# What does TraF ask of a nanobody? Questions and answers on a designed interface

What are the two proteins? The target is conjugal transfer protein TraF from the Asgard group, possibly one domain of it. The binder is a nanobody, a single antibody domain that reaches its target mainly through three loops, CDR1, CDR2 and CDR3.

Target sequence: MLEWISQDIFPNFIRMNENVIAYFYSPQCGACKFQTPVLEQITSIFGNKIHIGQIDVMTNNRLAMEYGITATPTLMFFKKGKKVRFKFKGNRVDRLLGAQDFNRLRGVVNFLINMKII

Starting binder sequence: EVQLVESGGGLVQPGGSLRLSCAASGVTLSIVAMGWFRQAPGKGREFVATHIIGSGGDRTNYADSVKGRFTISRDNAGNSVYLQMNSLRAEDTAVYYCLFLLSDSRRGGMVHLYWGQGTQVTVSS

Structure prediction before any mutation:
């Protein structure tokens, strides 16, 4: 189940959970209508191995600015409190822009869960 | 390219009024929301007012600190948003920024966020 996360709670959320997806969303976002059910399916499959925080960019504007959010949906990934960079379509990125299908997210979540902190 | 230009800021006495305007140019996507945000010295950017365009009718929302004093509105035919600020107080002093949310149907309905450069409002006797 997705958790609604405010900008004041967010630092503790990423620190206290081993594997985190930060889901930046907005209410009038058509792509978010497709993204949200896919993320709920991810939580159903991975259980407590992944925590997904849903963040409304309009009411959590300070946090959205801090992370340079320019579009919704945007997914960012954290392992043991640290922002994760990974290879996506030939580039090293720290976020996914736009709606992502289930198979792609499952692959990214498996990577996140299995990566080692160096 | 999308550009947002704020205007209407300035110096005003407590109890006074100002009307802020924000004009968007280069818009080729559908506008789905507009808003005003502000940043006072030494503080983070905070929500002031939003105007959300919806299929069941438009909705407006206000921060508690400005309810009854500020009114957000938009140009029906254009790409402009306004903030009418009445009964201004010293604590309203800030740089005011407009925000436009544009929906991109060719990218699955992804929403792009565009910010203006800001306009200064100073409330001082």
């Amino acid at each position: 189940m997705l958790e609604w996360i405010s900008q004041d709670i967010f630092p503790n959320f990423i620190r206290m959970n081993e594997n985190v997806i930060a889901y930046f969303y907005s209410p009038q976002c058509g792509a978010c209508k497709f993204q949200t059910p896919v993320l709920e399916q991810i939580t159903s499959i991975f259980g407590n191995k992944i925590h997904i925080g849903q963040i409304d960019v309009m009411t959590n504007n300070r946090l959205a600015m801090e992370y340079g959010i320019t579009a919704t949906p945007t997914l960012m990934f954290f392992k043991k409190g640290k922002k994760v960079r990974f290879k996506f379509k030939g580039n090293r990125v720290d976020r996914l822009l736009g709606a992502q299908d289930f198979n792609r997210l499952r692959g990214v979540v498996n990577f996140l869960i299995n990566m080692k902190i160096i | 390219e999308v550009q947002l230009v704020e205007s209407g800021g300035g110096l005003v006495q407590p109890g006074g009024s100002l009307r802020l305007s924000c004009a968007a140019s280069g818009v080729t996507l559908s506008i789905v929301a507009m808003g005003w945000f502000r940043q006072a010295p030494g503080k983070g950017r905070e929500f002031v007012a939003t105007h959300i365009i919806g299929s069941g009718g438009d909705r407006t929302n206000y921060a508690d600190s400005v309810k009854g004093r500020f009114t957000i509105s938009r140009d029906n035919a254009g790409n402009s948003v306004y903030l009418q600020m009445n009964s201004l107080r010293a604590e309203d002093t800030a740089v005011y920024y407009c925000l436009f949310l544009l929906s991109d149907s060719r990218r699955g309905g992804m929403v792009h966020l565009y910010w203006g450069q800001g306009t200064q409002v100073t409330v001082s006797s």

How are residues numbered, and where does the evidence come from? Numbering runs sequentially along each chain as shown, not by an antibody scheme. Every structure and every binding outcome here is computed; nothing has been measured.

Where does the starting binder sit? In the model, its CDR3 lies along two stretches of the target. Gly108 and Gly109 pair backbone to backbone with target Gly30 and Ala31, while Val111 and Leu113 pair with target Thr72 and Thr70. Leu113 also rests against target Val57, Thr70 and Ala71. From CDR2, Thr50 meets target Met58 and Ile52 meets target Gln28. Framework residues Phe37, Arg45 and Trp115 reach target Asn61 and Met65.

How does the comparison work? Each candidate is the running best plus one or two substitutions. If it is predicted to bind better, it becomes the running best; otherwise the running best stays.

## 1. May I ask whether the Arg59Leu variant binds the target less or more avidly than the running best?

Far less avidly, by prediction, so the running best keeps Arg59. This CDR2 residue makes only light contact with target Gln28. Leucine removes its positive charge, and the modelling no longer places the complex reliably, which leaves no new contacts to compare. Losing one light contact seems too little to account for so large a drop, so the cause stays open.

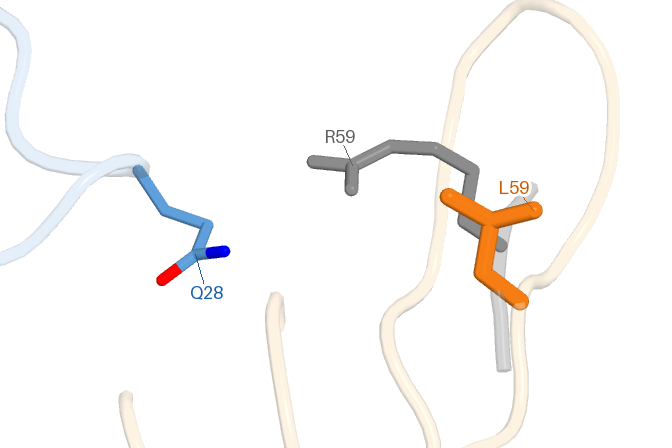
Arg59Leu near target Gln28, with the old side chain in gray, the new one in orange and the target in blue. Here and below, any dashes link polar atoms that lie close in one sampled model; some don't hold up in repeat predictions, and the text doesn't count them.

## 2. Does the Ile53Phe and Leu101Ile variant outperform the running best at binding?

No, it is predicted to underperform by a wide margin, and neither substitution is kept. Ile53, in CDR2, touches target Gln28 lightly; Phe53 has no lasting contact with the target. In CDR3, Ile101 still rests against target Met58, as Leu101 does. The neighbors suffer: Thr50 loses Met58 and Ile52 loses Gln28. The larger phenylalanine may be disturbing CDR2, but the two changes come together and cannot be separated.

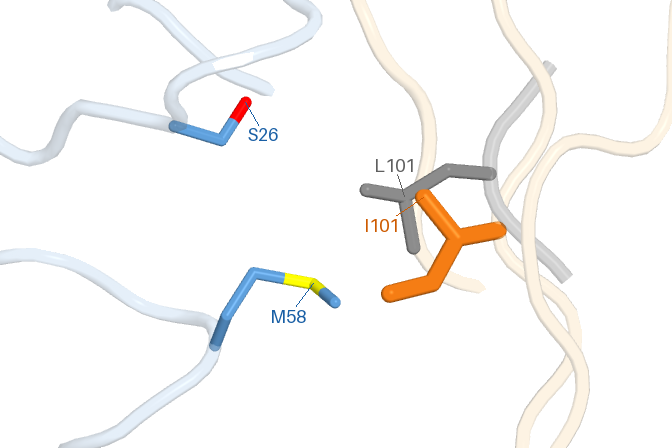
Leu101Ile, with target Ser26 and Met58.

## 3. What would you expect if Val111Ile and His112Tyr were applied to the binder and then tested against the target?

Expect much weaker binding, going by the prediction; the running best is unchanged. Both residues are in CDR3. Val111 lies against target Cys29 and pairs through its backbone with target Thr72, while His112 lightly touches target Thr70 and Ala71. The variant has no dependable modelled position, so its contacts cannot be read. Nothing here shows which substitution does the harm, or why.

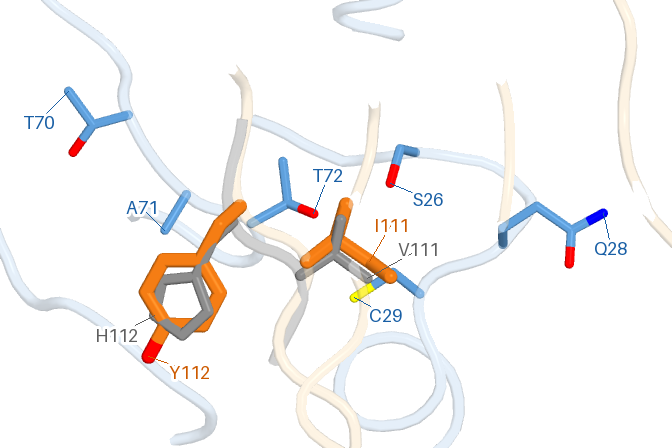
Val111Ile and His112Tyr, with target Ser26, Gln28, Cys29, Thr70, Ala71 and Thr72.

## 4. Should Gly109Ile and Leu113Val go into the affinity-maturation round?

No; together they seem to undermine binding badly, according to the prediction, and the running best stands. Gly109 pairs with the backbone of target Gly30 and Ala31. Leu113 pairs with target Thr70 and fills the space beside Val57, Thr70 and Ala71. The model of the variant is too uncertain to show what replaces these contacts. One plausible reason is bulk: isoleucine adds a sizeable side chain where glycine has none, right beside the target's backbone. The smaller Val113 could contribute too.

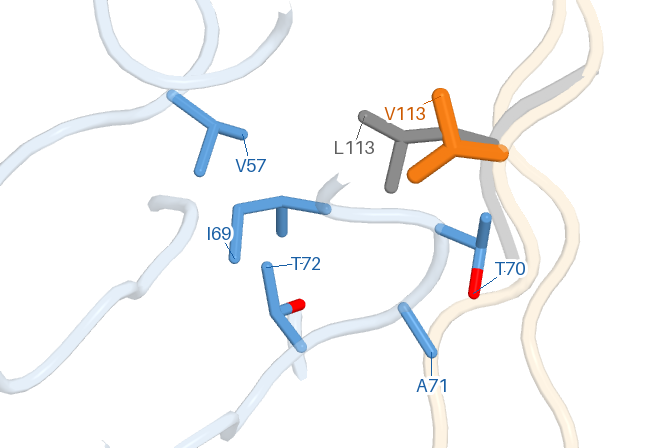
Leu113Val laid onto the earlier design's pose, with target Val57, Ile69, Thr70, Ala71 and Thr72.

## 5. Does the Ser103Glu and His112Tyr variant bind less or more avidly than the running best?

More avidly, by prediction, and both substitutions are carried forward. Ser103, in CDR3, has no lasting contact with the target; the side chain of Glu103 hydrogen-bonds to the backbone of target Gly30. Tyr112 settles against target Ala71, where His112 made only light contact. Nearby, Met110 exchanges Ala71 for target Leu97. A longer polar side chain at 103 and a larger aromatic one at 112 would both fit the gain, but the pair shares the credit. Tyr112 also appears in the failed third candidate, alongside Ile111, so its effect may depend on its partners.

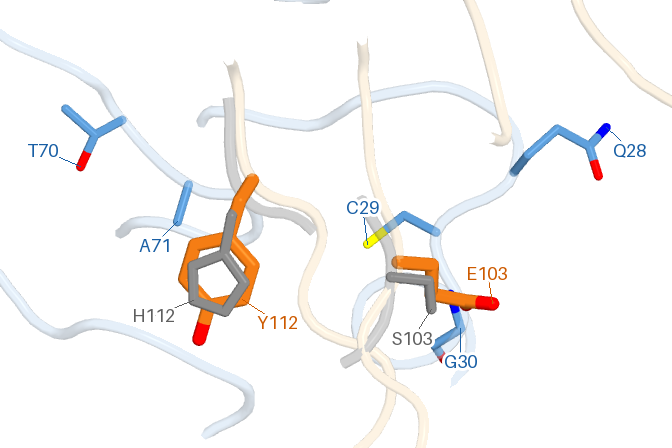
His112Tyr and Ser103Glu, with target Gln28, Cys29, Gly30, Thr70 and Ala71.

## 6. Does the Leu99Ile variant outperform the running best?

Yes, it is predicted to outperform, and Ile99 joins the running best. Leu99, in CDR3, only grazes target Met58, whereas Ile99 rests firmly against it. The two side chains are equally large and equally greasy, so the likely benefit is a shape that meets the methionine better. As the only change, it earns the credit alone.

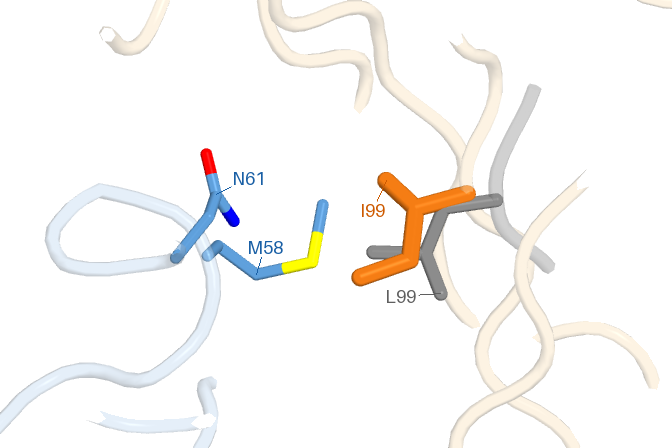
Leu99Ile, with target Met58 and Asn61.

## 7. What would you expect if Ile52Tyr and Val111Ile were applied and then tested against the target?

Expect weaker binding, the prediction says, and the running best remains as it was. On paper the contacts look healthy. In CDR2, Tyr52 keeps target Pro27 and Gln28, as Ile52 has them, and adds Met58. Ile111 keeps both the Cys29 contact and the backbone pairing with Thr72. The one listed loss is between Ala33, in CDR1, and Met58. That hardly explains the result, and the two substitutions cannot be told apart.

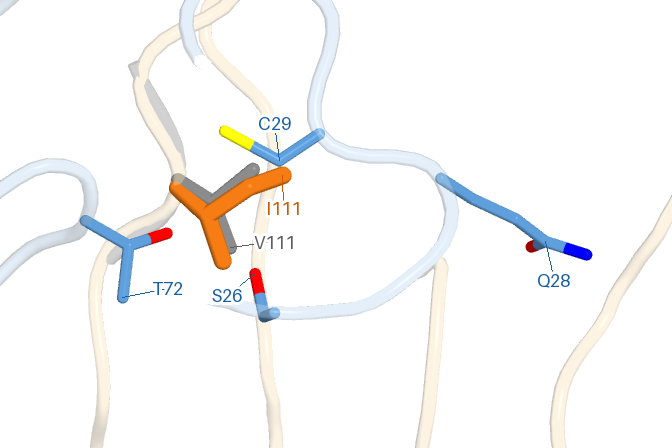
Val111Ile, with target Ser26, Gln28, Cys29 and Thr72.

## 8. Should Ile31Pro and Val111Leu go into the next round?

No; the prediction has them weakening binding greatly, and neither is adopted. Residue 31, in CDR1, has no lasting contact with the target as isoleucine or as proline. Leu111 keeps Cys29 and the backbone pairing with Thr72, and even adds target Gln28. The losses fall elsewhere: Ile52 leaves Pro27, and Glu103 gives up its hydrogen bond to the backbone of Gly30. Those losses are in keeping with the drop, though which substitution causes them is unclear.

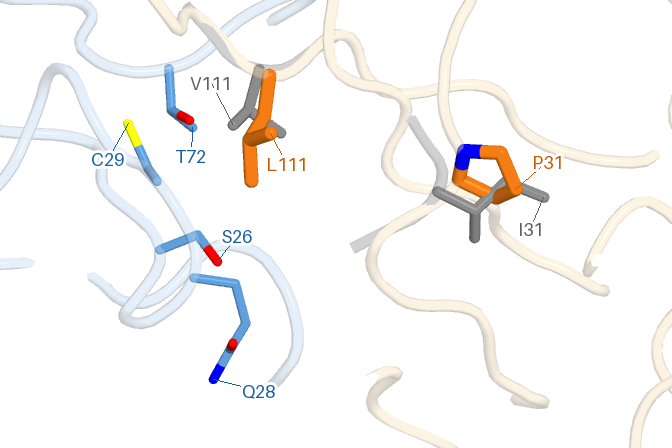
Val111Leu and Ile31Pro, with target Ser26, Gln28, Cys29 and Thr72.

## 9. Is the Gly109Asn and Leu113Ser variant less or more avid than the running best?

Far less avid, by prediction, so Gly109 and Leu113 both stay. As before, Gly109 pairs with the backbone of target Gly30 and Ala31, and Leu113 covers target Val57, Thr70 and Ala71 while pairing with Thr70. The variant again lacks a trustworthy modelled position. Serine is small and polar, so it probably fills that greasy patch poorly, but Asn109 may be equally to blame.

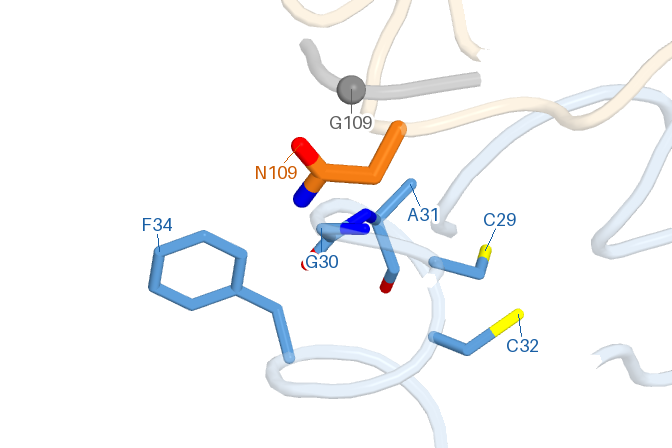
Gly109Asn laid onto the earlier design's pose, with target Cys29, Gly30, Ala31, Cys32 and Phe34.

## 10. Does the Ile99Glu and Glu103Val variant perform better than the running best?

No, it is predicted to do far worse, and the running best holds. Glu99 gains a hydrogen bond to target Asn61 but gives up Met58. Val103 cannot replace the hydrogen bond from Glu103 to the backbone of Gly30 and only brushes Gln28. Phe47, in the framework, also loses target Thr59, and Ile52 loses Pro27. A likely reason is polarity: a charged side chain suits greasy Met58 badly, and a greasy one cannot make the bond at 103. The share of each is unknown.

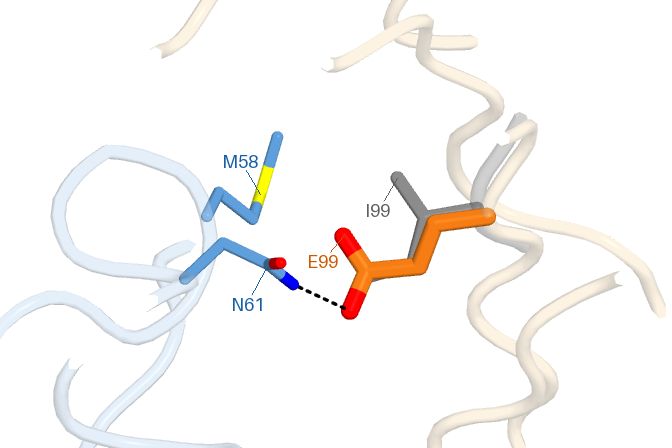
Ile99Glu, with target Met58 and Asn61.

## 11. What would you expect from Ile52Leu and Ile99Tyr when tested against the target?

Expect stronger binding, on the computed evidence; both enter the running best. Leu52 keeps Pro27 and Gln28 and adds Met58. Tyr99 still lies against Met58, and its side chain now hydrogen-bonds to that residue's backbone. The backbone of Ile53 also gains a hydrogen bond to Gln28. Tyrosine probably helps by pairing a broad aromatic ring with a polar group, though Leu52 shares the credit.

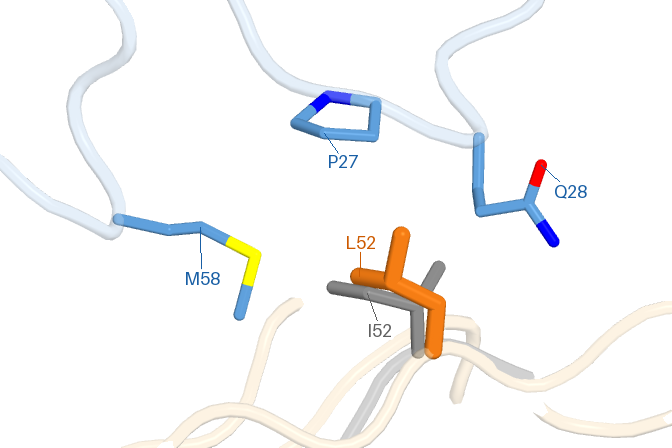
Ile52Leu, with target Pro27, Gln28 and Met58.

## 12. Should Ala33Ile and Tyr112Ile be taken forward?

No; binding is predicted to fall sharply, and the running best keeps Ala33 and Tyr112. Ile33 holds Met58 and adds Pro27, but Leu52 loses Met58, perhaps because the bulkier neighbor crowds it. Ile112 only skims Thr70 and Ala71, where Tyr112 sits firmly against Ala71. Met110 picks up Ala71, which evidently does not make up the difference. Either substitution could be responsible.

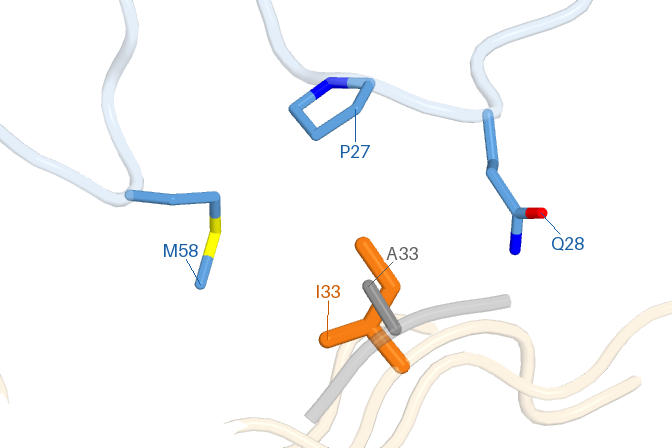
Ala33Ile, with target Pro27, Gln28 and Met58.

## 13. Would the Val111Asn and Leu113Ile variant bind less or more avidly than the running best?

More avidly, the prediction suggests, and both substitutions are carried forward. Asn111 retains Cys29 and the backbone pairing with Thr72, and adds a hydrogen bond to target Ser26. Ile113 still pairs with Thr70 and touches Val57 and Thr70, trading Ala71 for Ile69. Tyr99 gains Asn61, while Val32, in CDR1, loses Gln28. The new polar contact at Ser26 is a reasonable explanation, but Ile113 may matter as much.

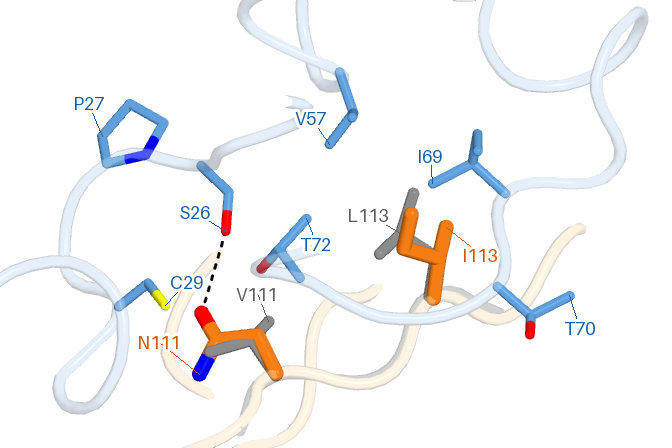
Val111Asn and Leu113Ile, with target Ser26, Pro27, Cys29, Val57, Ile69, Thr70 and Thr72.

## 14. Does the Ala33Trp variant outperform the running best?

No, it is predicted to fall far behind, and Ala33 stays. Trp33 still touches Met58, and new contacts even appear: Arg107 with target Phe34, Met110 with Thr72, and the Asn111 side chain with the backbone of Gln28. Against these, Phe37 loses Asn61, Phe47 loses Thr59 and Thr50 loses Met58. The likely problem is size, with the large tryptophan displacing its neighbors. Here the substitution stands alone, so the drop belongs to it.

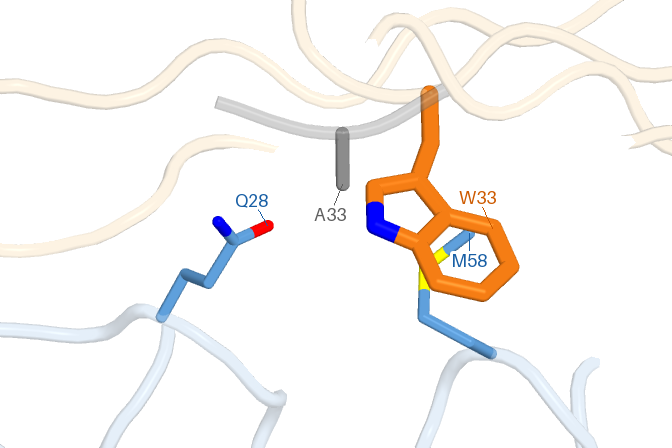
Ala33Trp, with target Gln28 and Met58.

## 15. What would you expect if Tyr99Arg were applied to the binder?

Expect much weaker binding, by prediction; Tyr99 is retained. Arg99 still touches Met58 and hydrogen-bonds to the backbone of both Val57 and Met58, yet it loses Asn61. Around it, Phe37 loses Met65, Arg45 loses Arg62 and Leu52 loses Met58, while the backbone of Arg45 gains a hydrogen bond to Asn61. Replacing an aromatic ring with a positively charged chain probably suits this greasy spot poorly, even with an extra hydrogen bond.

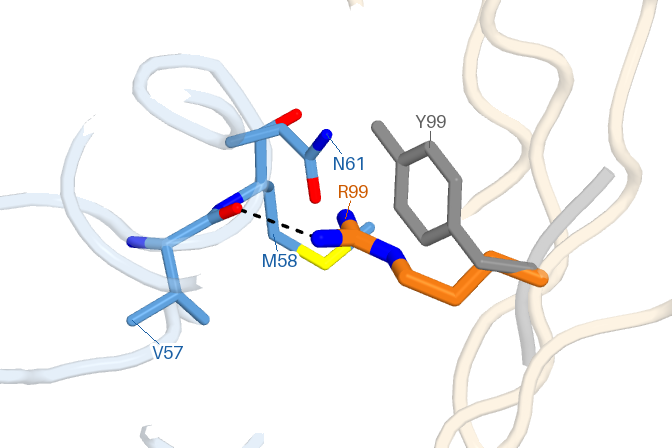
Tyr99Arg, with target Val57, Met58 and Asn61.

## Which design comes out on top?

The overall best is the candidate with Val111Asn and Leu113Ile. Relative to the start it carries Ile52Leu, Leu99Tyr, Ser103Glu, Val111Asn, His112Tyr and Leu113Ile, and it is predicted to bind far better.

Final binder sequence: EVQLVESGGGLVQPGGSLRLSCAASGVTLSIVAMGWFRQAPGKGREFVATHLIGSGGDRTNYADSVKGRFTISRDNAGNSVYLQMNSLRAEDTAVYYCYFLLEDSRRGGMNYIYWGQGTQVTVSS

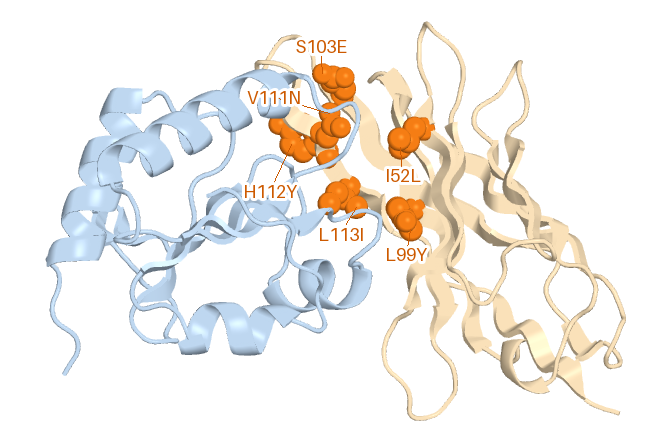
The whole final complex, with the target in pale blue, the binder in pale orange and the side chains that differ from the start as orange spheres.

## What does this target want from a binder?

Which positions carry the interface? In the final model, CDR3 does most of the work. Gly108, Gly109, Asn111 and Ile113 pair with the target's backbone at Gly30, Ala31, Thr70 and Thr72, while Tyr99, Leu101 and Leu52 gather around Met58.

What kind of side chain does each need? At 99, the predictions favor a greasy or aromatic residue: isoleucine helps on its own, tyrosine does well alongside Leu52, and arginine alone is costly. Leucine at 52, glutamate at 103, tyrosine at 112 and asparagine at 111 all look favorable, but each arrives with a partner and shares its credit. At 113, leucine and isoleucine both serve.

What should be avoided? Bulk at 33 is the clearest hazard, since tryptophan fails there alone and isoleucine fails in a pair. Losing Arg59 is also costly, for reasons the contacts don't reveal. The predictions favor keeping Gly109, and they speak against a charge at 99, though glutamate there was tried only with Glu103 removed. Valine or serine at 113 fares badly, but only alongside changes at Gly109. Isoleucine or leucine at 111 appears only in failing pairs, even where its contacts survive. Keeping a contact, then, is no guarantee of keeping predicted affinity.